# Side-chain changes in a minibinder directed at a DUF7718 protein

The target was a DUF7718 domain-containing protein from Halobacteria.

Target sequence: MTGAGDDVQYFDWVEYPHARVRVEIDKSEGRVTRFVVQLERLVNNEWSEVVRFDHEPKNPNGHDITEEGLHMDVYRESKKARVKDDFPPVPLSDAPRYCITYIRKNADQLLRRFEQWHDLNDPTTR

Starting binder sequence: SERRVKALTKRIFELADRGNARGATPEEMRRLVADELRQLAALGVDASVKAVERPSGLVPNYFIRRRRAAQ

In silico complex, binder last:
Amino acid sequence: MTGAGDDVQYFDWVEYPHARVRVEIDKSEGRVTRFVVQLERLVNNEWSEVVRFDHEPKNPNGHDITEEGLHMDVYRESKKARVKDDFPPVPLSDAPRYCITYIRKNADQLLRRFEQWHDLNDPTTR
Amino acid sequence: SERRVKALTKRIFELADRGNARGATPEEMRRLVADELRQLAALGVDASVKAVERPSGLVPNYFIRRRRAAQ
Repeated sequence: MTGAGDDVQYFDWVEYPHARVRVEIDKSEGRVTRFVVQLERLVNNEWSEVVRFDHEPKNPNGHDITEEGLHMDVYRESKKARVKDDFPPVPLSDAPRYCITYIRKNADQLLRRFEQWHDLNDPTTR
Repeated sequence: SERRVKALTKRIFELADRGNARGATPEEMRRLVADELRQLAALGVDASVKAVERPSGLVPNYFIRRRRAAQ
């Protein structure tokens, strides 16, 4: 039996039109059951992952932050290159907002590093 | 159906990516994805193109929400 659900998916611009944050939040009976918060950058007309936070306990490749704490996957060349895991404890209910705030506060550093790795230093592609 | 909702959502973001590359305004983008938005609404999915103010003017953004009753 499945409880009432409320699932949201949206983007928000970090640097229009080349960088955005994707947000997915699934709730069941008012509680967060899954989320994705992912900074994305446009590369060759396709959106590429820059960093990803997630709580996807039913996905074998996902994180479960209630067991592991918050993890930020860092991408390079479309592959998970490393994981940052030194975040403070964050309750699951607050985690999506925390992750969005973290990405917005650190956006320049995250994007500039990504752009250097991928040789995207032309201002018109920013 | 779930499959149709997923296909319409994917189509909206594909169209949005093309419109954004061309500098589409929120109004232009709403027209571009209007059919998909209507079809999602018929399936009970609230989807919209929002206008966000930037120094260069109003730019489009996207929001999709699906509410489900308990079973």

All structures and outcomes described here were predicted by computation, and none was checked by experiment.

## Trial 1

Introducing A21R/R54W/A69P into the starting binder greatly increased predicted affinity. Loop residue R54 had made no lasting contact, whereas W54 lay against target W13, V14, E15 and Y16, a plausible source of the gain. Binder R21, in the first helix, only grazed target N45, and loop residue P69 brushed target A4 as alanine had. Elsewhere, binder N61 gained packing against target F11, while binder D17 lost its salt bridge to target R20 and its packing against target W47. This variant became the working design.

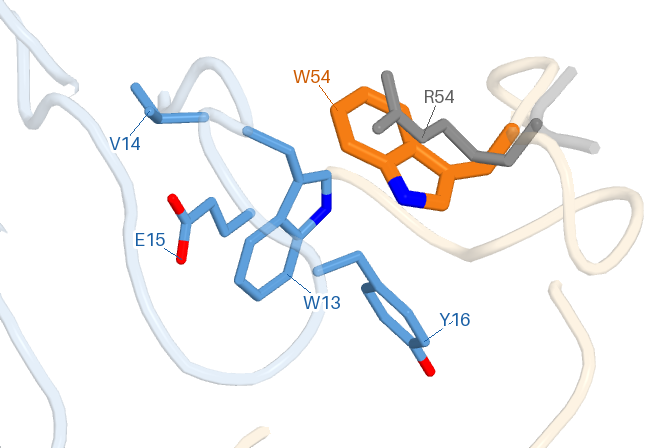
Binder change R54W beside target W13, V14, E15 and Y16, with the old side chain in gray, the new one in orange and target residues in blue. These views use one predicted model apiece and draw its polar contacts as dashes; the description keeps to bonds found in a majority of the models.

## Trial 2

With R21W/W54A, predicted affinity decreased. Binder W21 settled against target L42 and N45, and the salt bridge from binder D17 to target R20 returned. However, A54 gave up the target patch from W13 to Y16, and binder N61 lost its packing against target F11. The losses probably outweighed the gains, and the working design was kept.

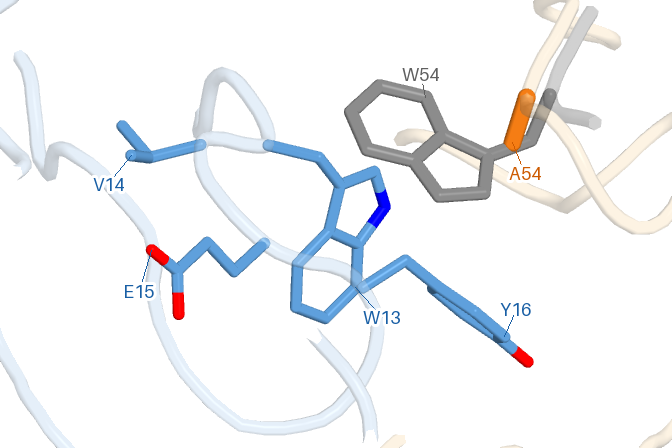
Binder change W54A with target W13, V14, E15 and Y16.

## Trial 3

S56I/P60L/R66Y produced a large decrease in predicted affinity and was discarded. In the binder's second strand, P60 and R66 had made backbone hydrogen bonds to target W13 and D7, respectively, while loop residue S56 had skimmed target Y16. The variant could not be placed reliably, so its contacts were unknown. Proline restricts the backbone, and its removal may have loosened the strand.

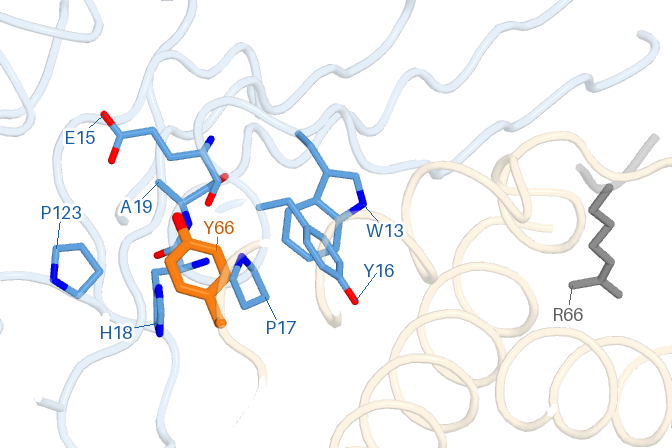
Binder change R66Y, overlaid on the working design's pose, with target residues including W13, E15 and Y16.

## Trial 4

Predicted affinity decreased sharply with V59I/P60F/Q71H, leaving the working design unchanged. Binder strand residue V59 had rested against target Y16, and terminal Q71 had paired with the backbone of target T2. No dependable complex emerged. The replacement of binder P60, shared with the previous trial, was a reasonable suspect, though it was not isolated.

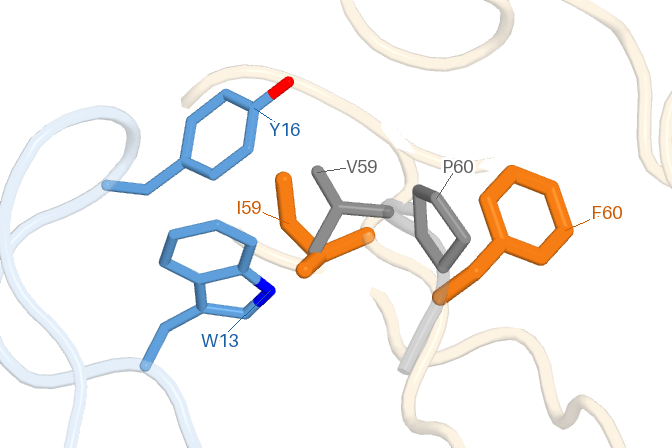
Binder changes V59I/P60F near target W13 and Y16.

## Trial 5

G23D/W54K/R68M led to a steep decrease in predicted affinity and was not retained. Binder R68, in the second strand, had packed against target G5, hydrogen-bonded to its backbone and formed a salt bridge with target D7. Methionine could not supply that charge. The variant also lost the aromatic ring at binder position 54 and a flexible loop glycine near target Y16. With its placement uncertain, any of these could have contributed.

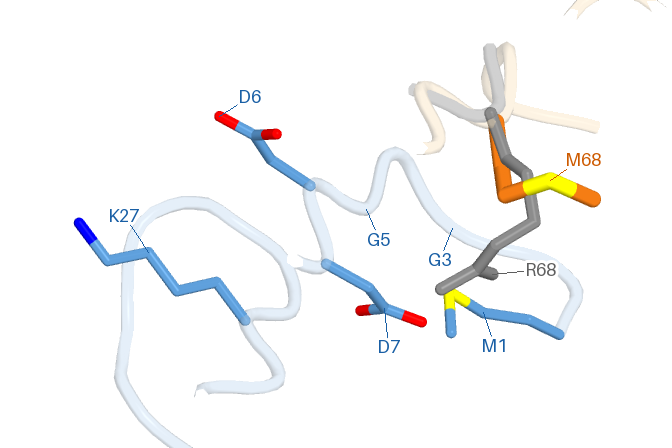
Binder change R68M with target residues including G5, D6 and D7.

## Trial 6

The pair P60M/R68E greatly decreased predicted affinity and was set aside. No trustworthy binding geometry was obtained. Besides removing the proline whose backbone had bonded to target W13, the changes put a negative charge where the binder had faced target D7, which could have turned attraction into repulsion.

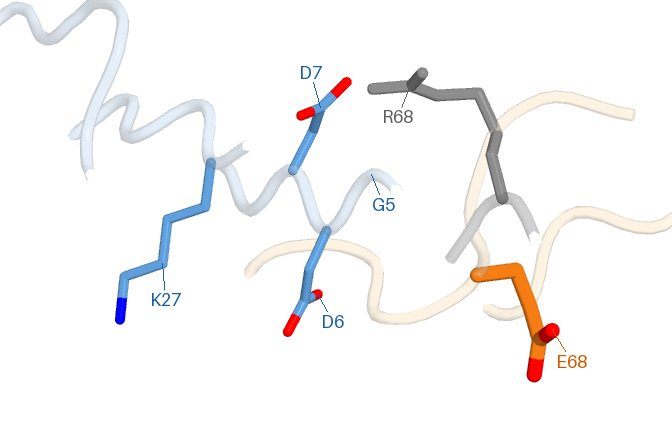
Binder change R68E, superimposed on the working design's pose, with target G5, D6, D7 and K27.

## Trial 7

After R65M/R68S/Q71L, predicted affinity decreased steeply, so the working design stood. Binder R65 had formed a salt bridge with target D6 and leaned on target V8, next to the bridge from binder R68 to target D7. Neutralizing both arginines plausibly weakened the attraction to this acidic stretch. The complex was too uncertain to show whether binder L71 kept the backbone bond to target T2.

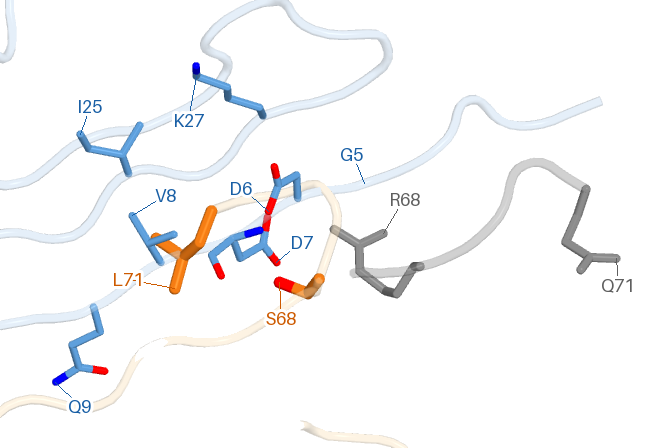
Binder changes R68S/Q71L, overlaid on the working design's pose, with target residues including G5, D6, D7 and V8.

## Trial 8

R67I/A70E decreased predicted affinity and was dropped. Binder strand residue R67 had only brushed target G5 and D6, whereas I67 packed against D6, a poor chemical match for a hydrocarbon side chain. In the following loop, binder A70 had contacted target G3 and A4, but E70 retained only A4. Both changes also made the binder less positive near an acidic segment, which may have cost more than the restored salt bridge between binder D17 and target R20 returned.

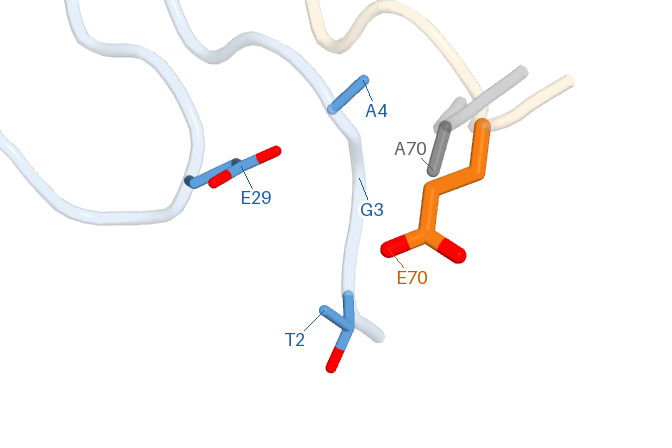
Binder change A70E with target T2, G3, A4 and E29.

## Trial 9

Predicted affinity decreased with F63Y/R68I, and the pair was not adopted. In the binder's second strand, Y63 lay against target V8 and Y10 just as phenylalanine had. Binder I68 preserved the backbone bond and packing with target G5 but lost the salt bridge to target D7, making the missing charge the likelier cause.

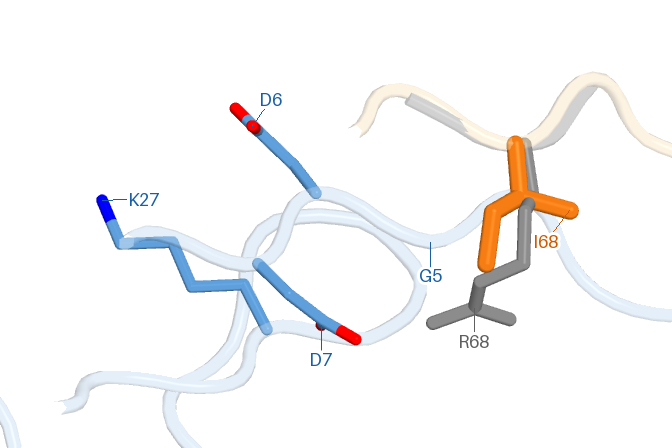
Binder change R68I beside target G5, D6, D7 and K27.

## Trial 10

N20F/G23W/P60L brought a large decrease in predicted affinity and was rejected. Binder N20, in the first helix, had packed against target W13, and binder G23 had lightly touched target Y16. Bulky rings at these positions might have crowded the site, but no reliable arrangement was available to show it. The loss of binder P60 again offered a sufficient explanation.

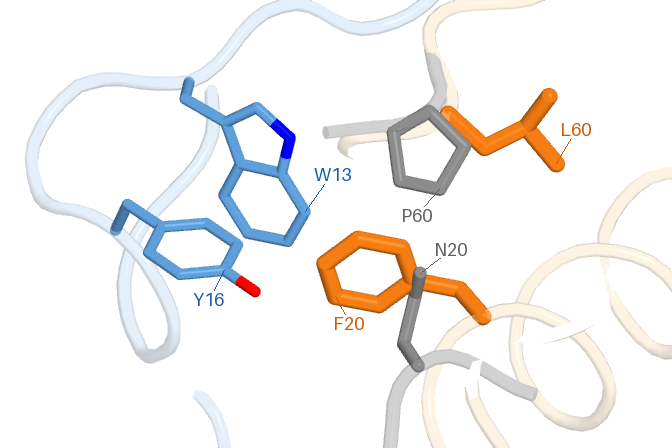
Binder changes N20F/P60L with target W13 and Y16.

## Trial 11

With W54Q/F63Y, predicted affinity increased, and the variant became the working design. Of the patch covered by tryptophan, binder Q54 kept only target Y16. Binder Y63 contacted target Y10 but no longer V8, and binder N20 lost its packing against target W13. These reduced contacts did not explain the gain. Possibly the more polar side chains suited partly exposed positions.

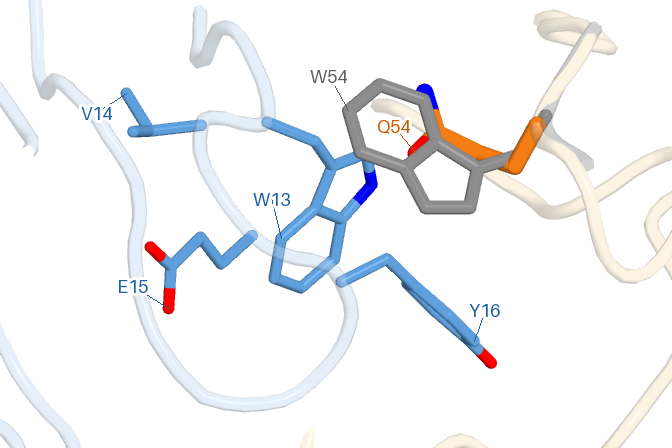
Binder change W54Q beside target W13, V14, E15 and Y16.

## Trial 12

V59W/R67I sharply decreased predicted affinity and was not carried forward. The binder's position on the target became uncertain. R67I had appeared in trial 8 without that effect, so suspicion fell on position 59, where tryptophan may have been too large for the space valine occupied against target Y16.

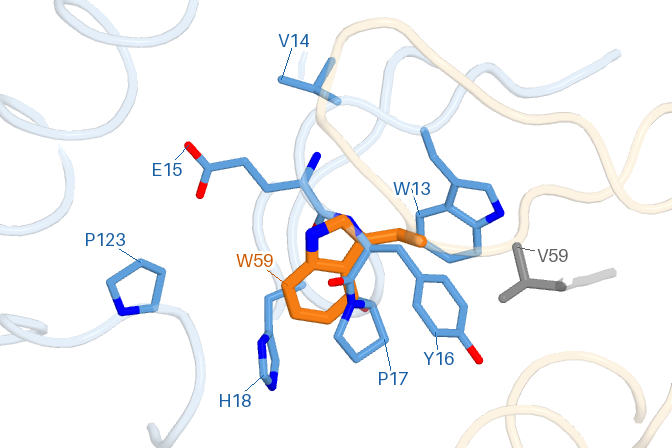
Binder change V59W, superimposed on the working design's pose, with target residues including W13, Y16 and P17.

## Trial 13

For R21Q/Q54E/Y62Q, the decrease in predicted affinity was large, and the working design was retained. Binder strand residue Y62 had packed against target F11, an aromatic contact that glutamine would reproduce poorly. The other changes, near target N45 and Y16, made the binder more negative. Without a credible model of the complex, these explanations could not be separated.

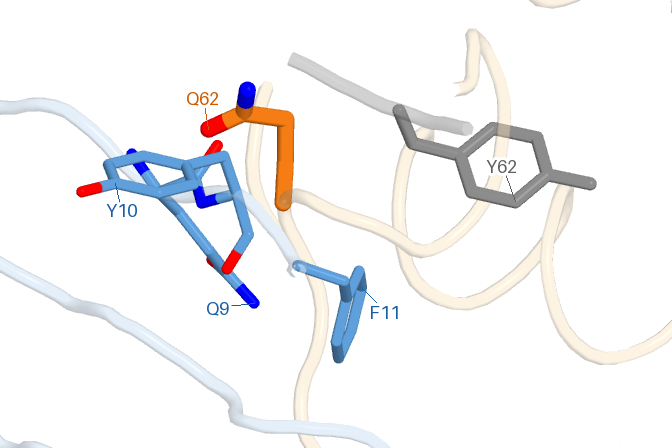
Binder change Y62Q, overlaid on the working design's pose, with target Q9, Y10 and F11.

## Trial 14

Q54D/R66E/R68L greatly decreased predicted affinity and was discarded. Binder R66 had paired with the backbone of target D7, and binder R68 with its charged side chain. The changes removed both positive charges and added acids at position 66 and beside target Y16. Electrostatic mismatch was a plausible cause, although the new contacts could not be established.

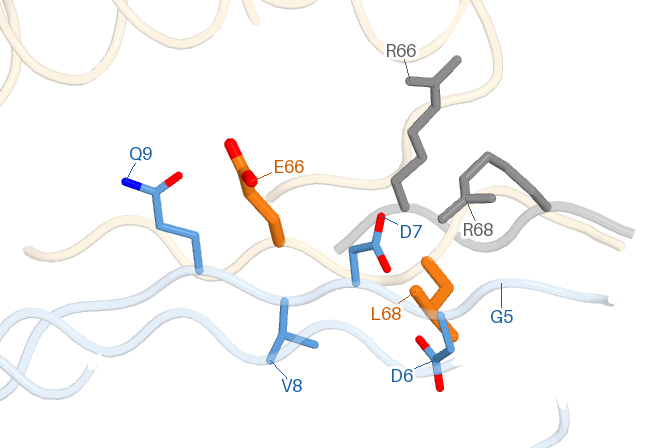
Binder changes R66E/R68L, placed on the working design's pose, with target G5 through Q9.

## Trial 15

Predicted affinity decreased steeply with D17T/R68E, so neither change was kept. Binder T17 maintained the hydrogen bond to target W47 and added packing against target L42. Nearby, binder N20 regained target W13, and binder R21 packed against target L42 and hydrogen-bonded to target N45. Binder E68 kept its backbone bond to target G5 but lost the packing there and the salt bridge to target D7. The charge reversal apparently outweighed everything gained along the helix.

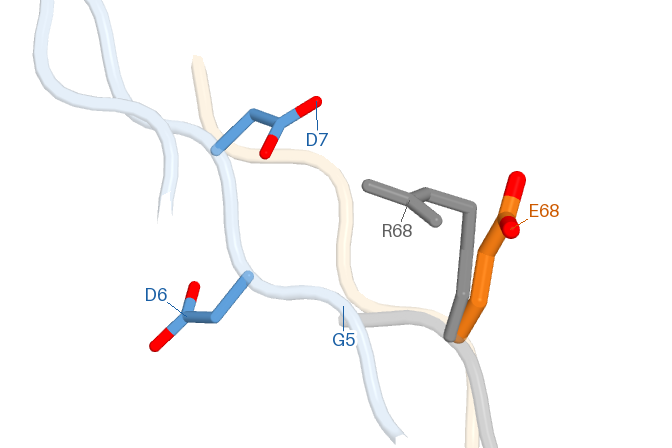
Binder change R68E with target G5, D6 and D7.

## Trial 16

I12V/Y62F increased predicted affinity, and both changes entered the working design. Binder F62 packed against target F11 as tyrosine had, suggesting that the hydroxyl was dispensable. Position 12, in the binder's first helix, made no persistent target contact before or after. The contacts therefore did not reveal which change helped, or why.

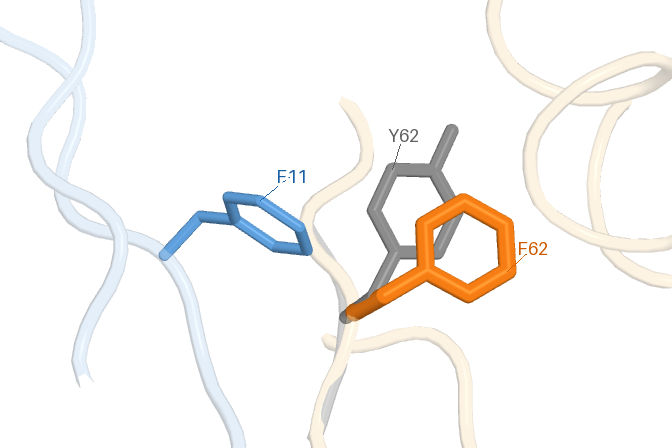
Binder change Y62F beside target F11.

## Trial 17

Following D17S/R67V, predicted affinity decreased and the working design stayed as it was. Binder S17 still hydrogen-bonded to target W47, and binder V67 grazed target G5 and D6 much as arginine had. The contacts offered no explanation, though the loss of positive charge near target D6 may have mattered.

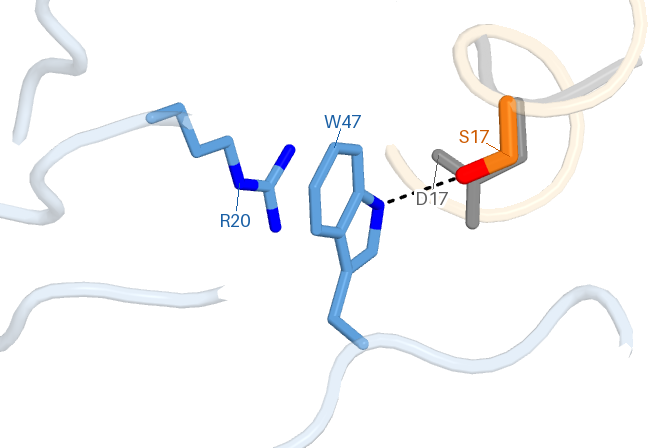
Binder change D17S with target R20 and W47.

## Trial 18

R22A/Q54W left predicted affinity essentially unchanged and was not adopted. Binder helix position 22 had no stable target contact with either side chain. Binder W54 again spread across target W13 to Y16, where glutamine had touched only Y16. Unless the two changes offset each other, the broader contact added little.

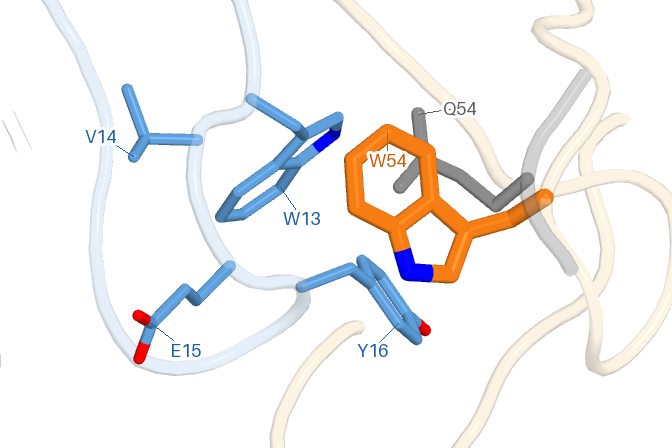
Binder change Q54W with target W13, V14, E15 and Y16.

## Trial 19

With S56L/R67H, predicted affinity decreased, and the variant was set aside. Binder L56 lost serine's slight contact with target Y16, while binder H67 remained in marginal contact with target G5 and D6. These small differences explained little, although histidine, being mostly neutral, would again have reduced the strand's positive charge.

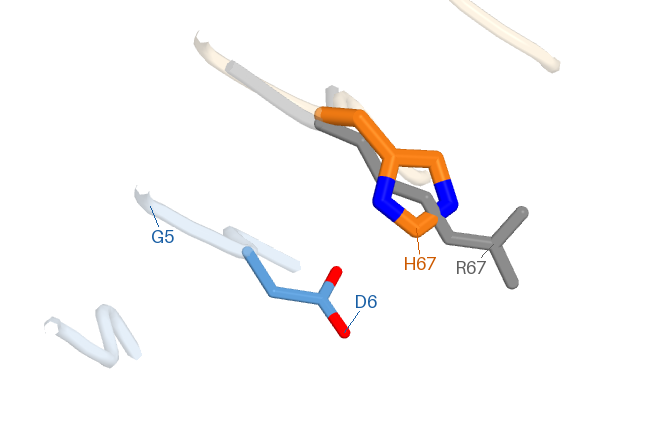
Binder change R67H beside target G5 and D6.

## The final design and the target's preferences

The best design was the one obtained in trial 16. It differed from the starting binder by I12V/A21R/R54Q/Y62F/F63Y/A69P and had much higher predicted affinity, with a confidently modelled interface.

Final binder sequence: SERRVKALTKRVFELADRGNRRGATPEEMRRLVADELRQLAALGVDASVKAVEQPSGLVPNFYIRRRRPAQ

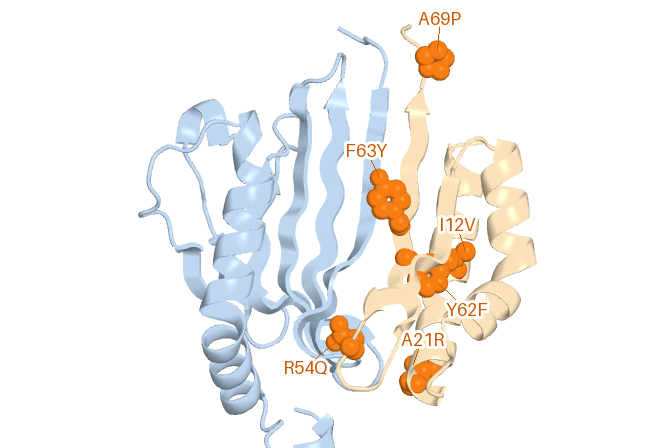
The whole final complex, with the target in pale blue, the binder in pale orange and side chains that differ from the start as orange spheres.

The predictions favored a binder whose second strand ran alongside the target's N-terminal strand. Binder P60, N61, I64, R66 and R68 made hydrogen bonds involving the backbone with target W13, F11, Q9, D7 and G5, respectively, and binder Q71 extended the pairing to target T2. Opposite target D6 and D7, the favored side chains were positive, with binder R65 and R68 forming salt bridges. Further along, aromatic rings were preferred, with binder F62 against target F11 and binder Y63 against target Y10.

Around target Y16, the predictions favored a compact V59 on the binder and either glutamine or tryptophan at position 54. The binder's first helix supported the strand through F13, never varied, against target Q9 and F11, through the hydrogen bond from D17 to target W47, and through R21 against target N45.

Every variant that replaced binder P60 or any arginine from 65 to 68 had lower predicted affinity, although each also carried other changes. The predictions thus favored keeping that proline and the basic stretch, while avoiding acidic residues opposite the target's aspartates, great bulk at position 59 and loss of the ring at position 62.